Editing a minibinder against an OmpR/PhoB-type domain

The target is a bacterial OmpR/PhoB-type domain, a fold known for binding DNA.

Target sequence: MQGETVFRSGSLEVNFPSHVVKVNGCEIHLTATEYAILKLLIKHVGKVVTQRQILKEVWGPNAVEQTQYLRVYLGQLRKKIEPSDSPQKLIITEPRVGYRLLMVEP

Starting binder, 63 residues: QNEIKDTIEPLGIAAYSIIRALINGPGSDEDEEDEETWLKSLRFIIRQFMKLLIKLIKLLASQ

The two are predicted to dock like this:
Amino acid sequence: MQGETVFRSGSLEVNFPSHVVKVNGCEIHLTATEYAILKLLIKHVGKVVTQRQILKEVWGPNAVEQTQYLRVYLGQLRKKIEPSDSPQKLIITEPRVGYRLLMVEP
Amino acid sequence: QNEIKDTIEPLGIAAYSIIRALINGPGSDEDEEDEETWLKSLRFIIRQFMKLLIKLIKLLASQ
């Protein structure tokens, strides 16, 4: 049981063993799909994860062209982890390439 | 009950995505010549919707 068990970036905290996600200290609920997307972005924090990679990992190889569907999901995920009362962006869209999770200090 | 909520939310996302695809049509993407790609995407989203709907029905039936 070594290595990172809790991820933190800005107001976001993710406890991997418990699947608990907190924003500003308050537990929030992510669906299984939202959690899978977030977990993949955390694994590559600071780096762009391509649309194709996210789609393949989350929905499988036959979904790799479903970029509009992914965009809707990323919108929902942002809504949950970047609340409207915080101007801090955590997920950056790299147009036509993919998405990147920032490492942000609290 | 979290499992029901966890099915309803993605069901709503799939429904919304279908509606957007229908409203925007095949020319709304980068390439209007991609009607076949638009149709493939619409079919995929409809399959996701149907899978989630069936899951929801089974969850409600098990109440």

The site is mostly helical, including the target's Trp59, Gln68, Tyr69, Val72, Tyr73 and Lys80, with loops supplying His29, Thr31, Glu65 and Gln66. The binder presents two helices and their connecting loop, and is itself the first running best. All structures and binding outcomes here are computed estimates, and none has been measured.

Q: The first candidate has tyrosine in place of Asn2 and valine in place of Ile13, both in the binder's first helix. Asn2 has no steady contact, while Ile13 lies against the target's Val72, Tyr73 and Gln76. What would you expect this to do to binding?

A: Probably nothing, by prediction, so neither edit is kept. Tyr2 reaches the target's His29 and the binder's Asp6 picks up Thr31, but the shorter Val13 loses Gln76. Gains and losses may cancel.

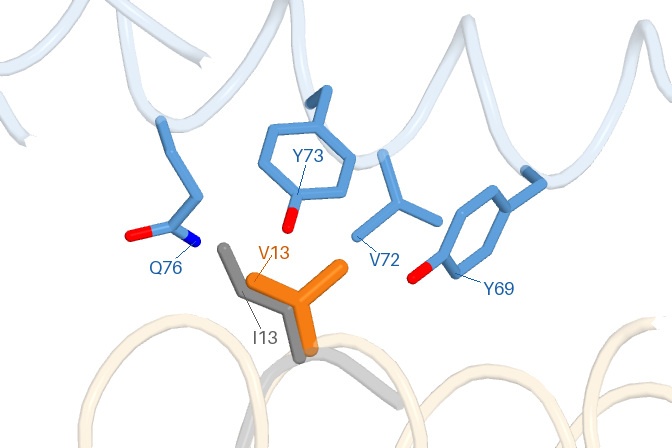
Valine in place of Ile13 near the target's Tyr69, Val72, Tyr73 and Gln76, with the old side chain gray, the new one orange and target residues blue. Here and below, any dashes link polar atoms that lie close in one sampled model; the discussion ignores those that don't recur across predictions.

Q: In the second helix, tyrosine goes in place of Thr37, which has no steady contact, and glutamine in place of Ser41, which hydrogen-bonds to the target's Gln66. Does this favour or disfavour binding?

A: It strongly disfavours predicted binding, and the pair is dropped. The binder cannot be placed reliably. Either larger side chain might crowd the interface.

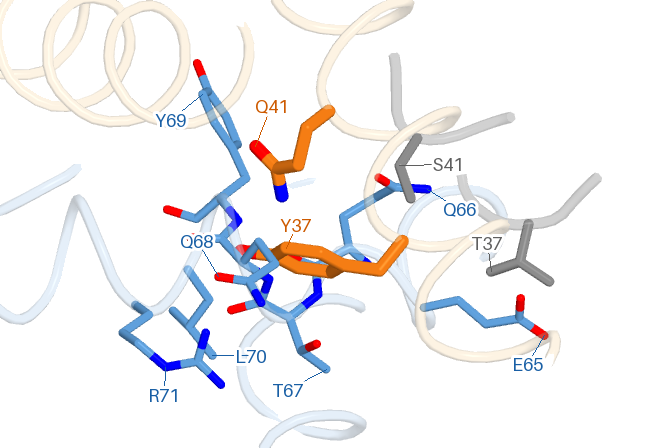
Tyr37 and Gln41, overlaid on the earlier pose, near target residues Glu65 to Arg71.

Q: Ile45, in the second helix, rests on the target's Tyr69. Is tyrosine in place of Ile45 a gain or a loss?

A: Seemingly a gain in the model, and this becomes the running best. Tyr45 keeps that contact, while the binder's Ile13 gains Tyr69 and loses Gln76. An aromatic ring probably covers the target's ring better than a branched chain does.

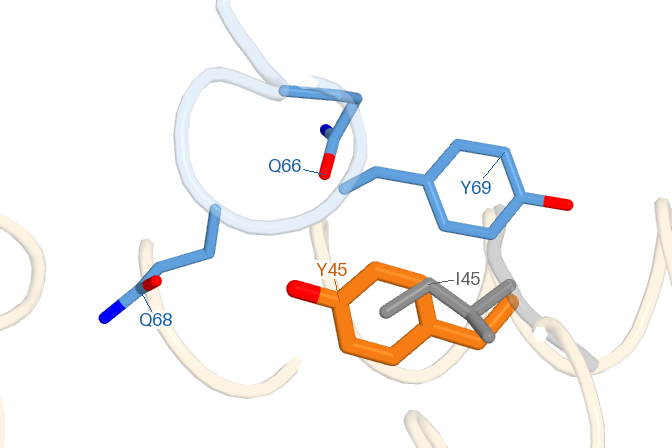
Tyrosine in place of Ile45, near the target's Gln66, Gln68 and Tyr69.

Q: The loop's Asp31 hydrogen-bonds to the target's Thr67 and pairs with Arg71, while the second helix's Lys40 pairs with Glu65. Is the binder improved by asparagine in place of Asp31 and arginine in place of Lys40?

A: It appears not; predicted binding hardly changes, and the running best stands. Arg40 preserves the salt bridge, but neutral Asn31 has no steady partner, suggesting that these loop contacts are dispensable.

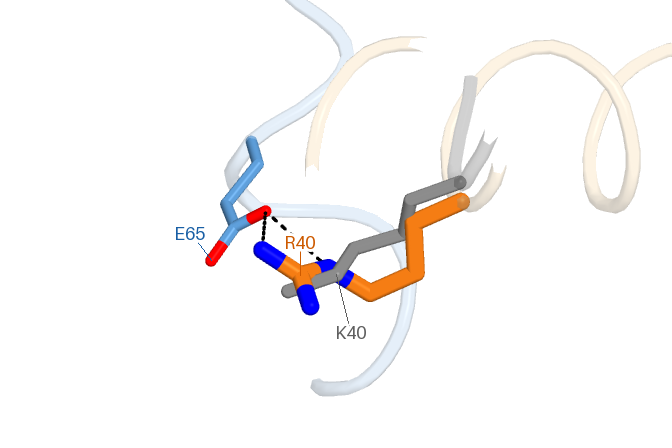
Arginine in place of Lys40, beside the target's Glu65.

Q: Ser17, in the first helix, and Tyr45 both touch the target's Tyr69. What would leucine in place of Ser17 and phenylalanine in place of Tyr45 do?

A: Probably nothing, according to the prediction, and neither is kept. Both still touch Tyr69, with Leu17 adding Val72 and Phe45 adding Gln68. However, the binder's Ile13 loses Tyr69 and its Tyr16 loses Val72, so packing seems merely redistributed.

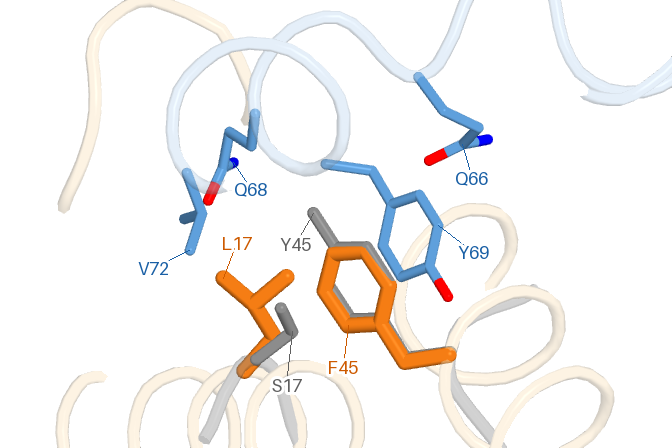
Leu17 and Phe45 near the target's Gln66, Gln68, Tyr69 and Val72.

Q: In the first helix, Asp6 hydrogen-bonds to the target's His29 and touches Thr31, while Ala14 grazes Tyr69. Do lysine in place of Asp6 and isoleucine in place of Ala14 favour binding?

A: They heavily disfavour it in the model and are discarded. No dependable complex emerges. Charge reversal beside His29 or extra bulk near Tyr69 could be responsible.

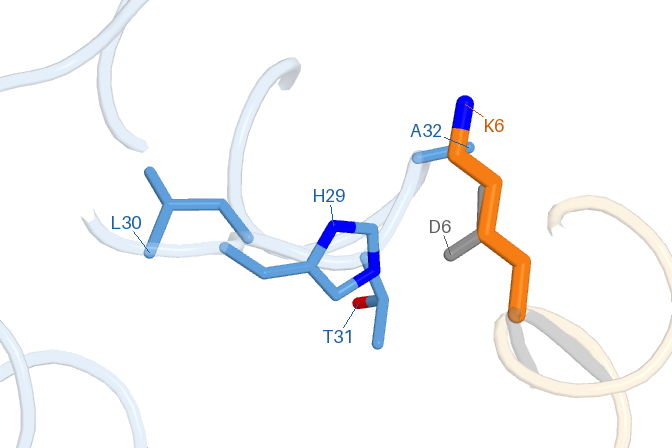
Lysine in place of Asp6, overlaid on the earlier pose, near target residues His29 to Ala32.

Q: Asp6 and Ser41 hydrogen-bond to the target's His29 and Gln66, respectively. Is leucine in place of Asp6, with tyrosine in place of Ser41, a gain or a loss?

A: Seemingly a large predicted loss, so the running best stays. The binder's position becomes uncertain. Leucine's side chain cannot hydrogen-bond, and tyrosine may not fit where serine does, but their effects cannot be separated.

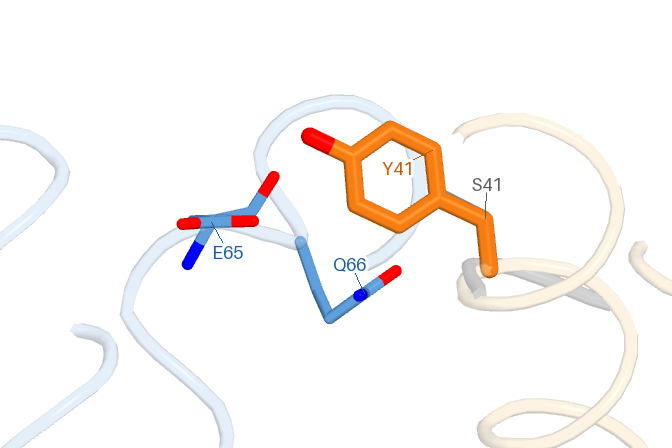
Tyrosine in place of Ser41, overlaid on the earlier pose, near the target's Glu65 and Gln66.

Q: In the running best, Asn2 touches the target's His29, and Gln48, in the second helix, touches Tyr69. Is the binder improved by aspartate in place of Asn2 and leucine in place of Gln48?

A: It appears not; predicted binding worsens sharply, and both are dropped. There is no trustworthy structure to inspect. Position 48 may need a polar tip, though the new charge at position 2 could also matter.

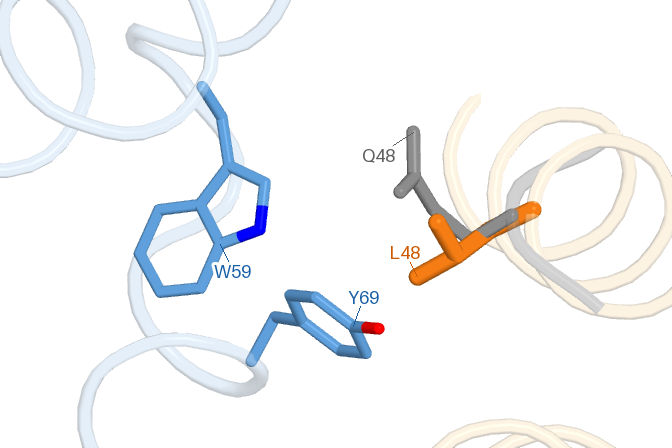
Leucine in place of Gln48, overlaid on the earlier pose, near the target's Trp59 and Tyr69.

Q: Asp6 contacts the target's His29 and Thr31. Glu9, one turn along, touches Thr31 and pairs with Lys80, despite the like-charged Glu34 nearby. What would threonine in place of Asp6 and aspartate in place of Glu9 do?

A: Probably weaken predicted binding greatly, so neither is kept. The model settles on no clear arrangement. Threonine removes a charge, and the shorter aspartate may fall short of Lys80.

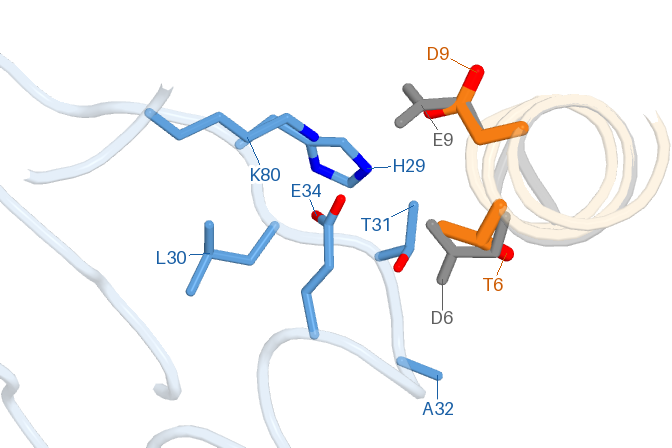
Thr6 and Asp9, overlaid on the earlier pose, near the target's His29, Thr31, Glu34 and Lys80.

Q: Asn2 rests on the target's His29, while Pro10, in the first helix, brushes Thr31, Tyr69 and Tyr73. Do arginine in place of Asn2 and serine in place of Pro10 favour binding?

A: They strongly favour predicted binding, and both enter the running best. Arg2 adds a hydrogen bond to His29 while lying against it. Ser10 only grazes Tyr73, and the binder's Glu9 loses Thr31. The new bond may help, as may removing a proline from a helix.

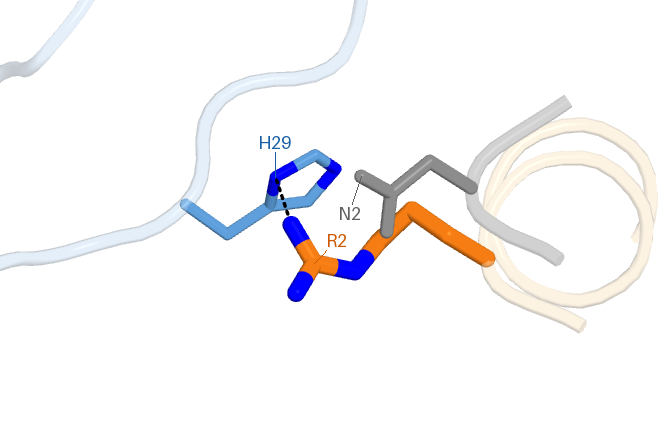
Arginine in place of Asn2, beside the target's His29.

Q: Ile13 now contacts the target's Tyr69, Val72, Tyr73 and Gln76, and Ser17 touches Tyr69. Is valine in place of Ile13, with glutamine in place of Ser17, a gain or a loss?

A: Seemingly a severe loss in the model, with no credible placement, and the pair is dropped. Val13 and a larger Leu17 were each tolerated in earlier candidates, so glutamine's polar tip by this hydrophobic patch, or the combination, may be the trouble.

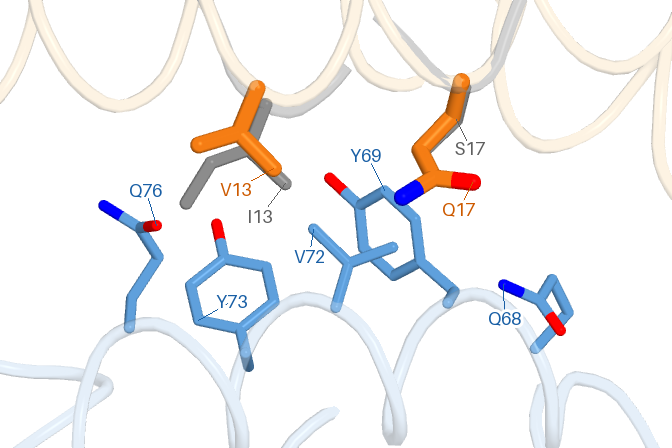
Val13 and Gln17, overlaid on the earlier pose, near the target's Tyr69, Val72, Tyr73 and Gln76.

Q: Ser10 skims the target's Tyr73, and Lys40 pairs with Glu65. Is the binder improved by threonine in place of Ser10 and methionine in place of Lys40?

A: It appears not; predicted binding falls steeply, and the running best stands. The complex is unresolved. Methionine cannot form the salt bridge, and branched threonine may sit poorly in the helix.

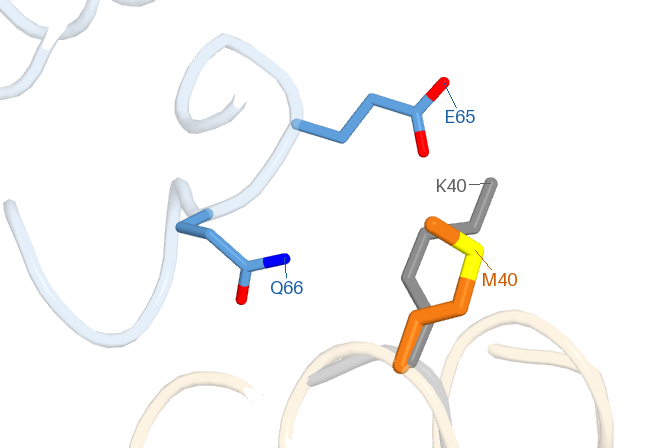
Methionine in place of Lys40, overlaid on the earlier pose, near the target's Glu65 and Gln66.

Q: Gln48 lies against the target's Tyr69. What would you expect from arginine in place of Gln48?

A: Probably much weaker binding, by prediction, so it is not kept. This edit alone leaves the binder without a reliable position. Arginine may be too long here, or its positive, hydrogen-donating tip unsuitable.

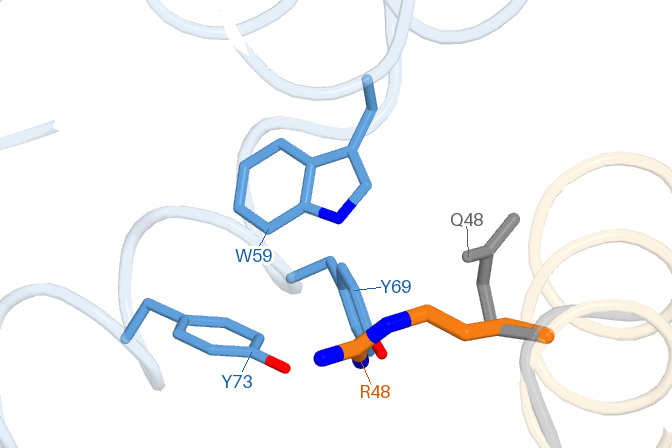
Arginine in place of Gln48, overlaid on the earlier pose, near the target's Trp59, Tyr69 and Tyr73.

Q: Gln48 touches the target's Tyr69, while Leu52, one turn along, has no steady contact. Do glutamate in place of Gln48 and histidine in place of Leu52 favour binding?

A: They favour predicted binding and join the running best. Glu48 still lies on Tyr69 and now hydrogen-bonds to both Tyr69 and Trp59, while His52 just brushes Tyr73. Accepting hydrogen bonds from these two aromatic residues, which leucine and arginine side chains cannot do, is a plausible reason, though His52 may contribute.

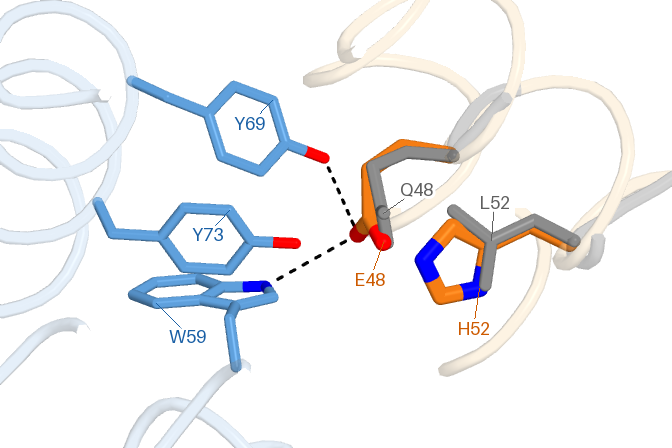
Glu48 and His52 near the target's Trp59, Tyr69 and Tyr73.

Q: Arg20, in the first helix, touches the target's Gln68, and Lys40 pairs with Glu65. Is asparagine in place of Arg20, with phenylalanine in place of Lys40, a gain or a loss?

A: Seemingly a loss in the model, and neither is kept. Asn20 has no steady contact, Phe40 only grazes the target's Asn62 and Gln66, and the binder's Asp31 loses Thr67 and Arg71. Losing the Glu65 salt bridge, the Gln68 contact or both could explain it.

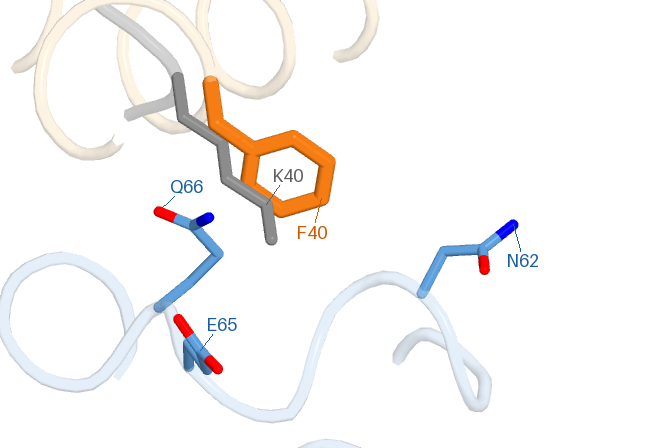
Phenylalanine in place of Lys40, near the target's Asn62, Glu65 and Gln66.

Q: Asp6 hydrogen-bonds to the target's His29 and lies against His29 and Thr31. Is the binder improved by glutamine in place of Asp6?

A: It appears not; predicted binding worsens, and the running best stays. Gln6 touches both residues but trades the His29 hydrogen bond for one to the backbone of the target's Leu30. A short acid seems to suit His29 better, consistent with every replacement tried here.

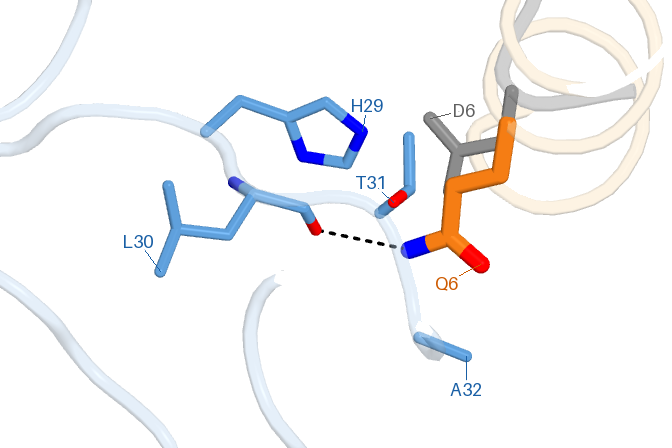
Glutamine in place of Asp6, near target residues His29 to Ala32.

The overall best carries Arg2, Ser10, Tyr45, Glu48 and His52. It is predicted to bind far better than the starting design, with a confidently modelled interface.

Final sequence: QREIKDTIESLGIAAYSIIRALINGPGSDEDEEDEETWLKSLRFYIREFMKHLIKLIKLLASQ

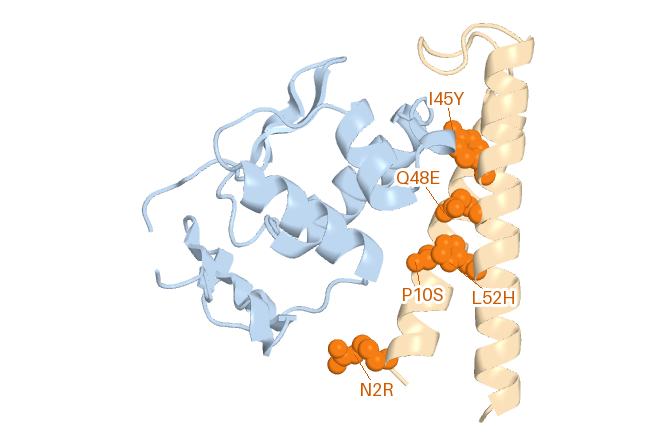
The whole final complex, with the target pale blue, the binder pale orange and side chains that differ from the start as orange spheres.

The predictions favour a binder that surrounds the target's Tyr69 and neighbouring Val72 and Tyr73, using hydrophobic Ile13 and aromatic residues at positions 16, 44 and 45, although 16 and 44 were never varied. Around this patch they favour matched polar partners: Asp6 and Arg2 for the target's His29, Glu9 for Lys80, a positive residue at 40 for Glu65, small Ser41 for Gln66, and Glu48 for Trp59 and Tyr69.

Single edits argue against glutamine at 6 and arginine at 48. Paired edits suggest, less firmly, avoiding other replacements of Asp6, a shorter acid at 9, glutamine at 17, hydrophobic residues at 40 or 48, and bulk at 41.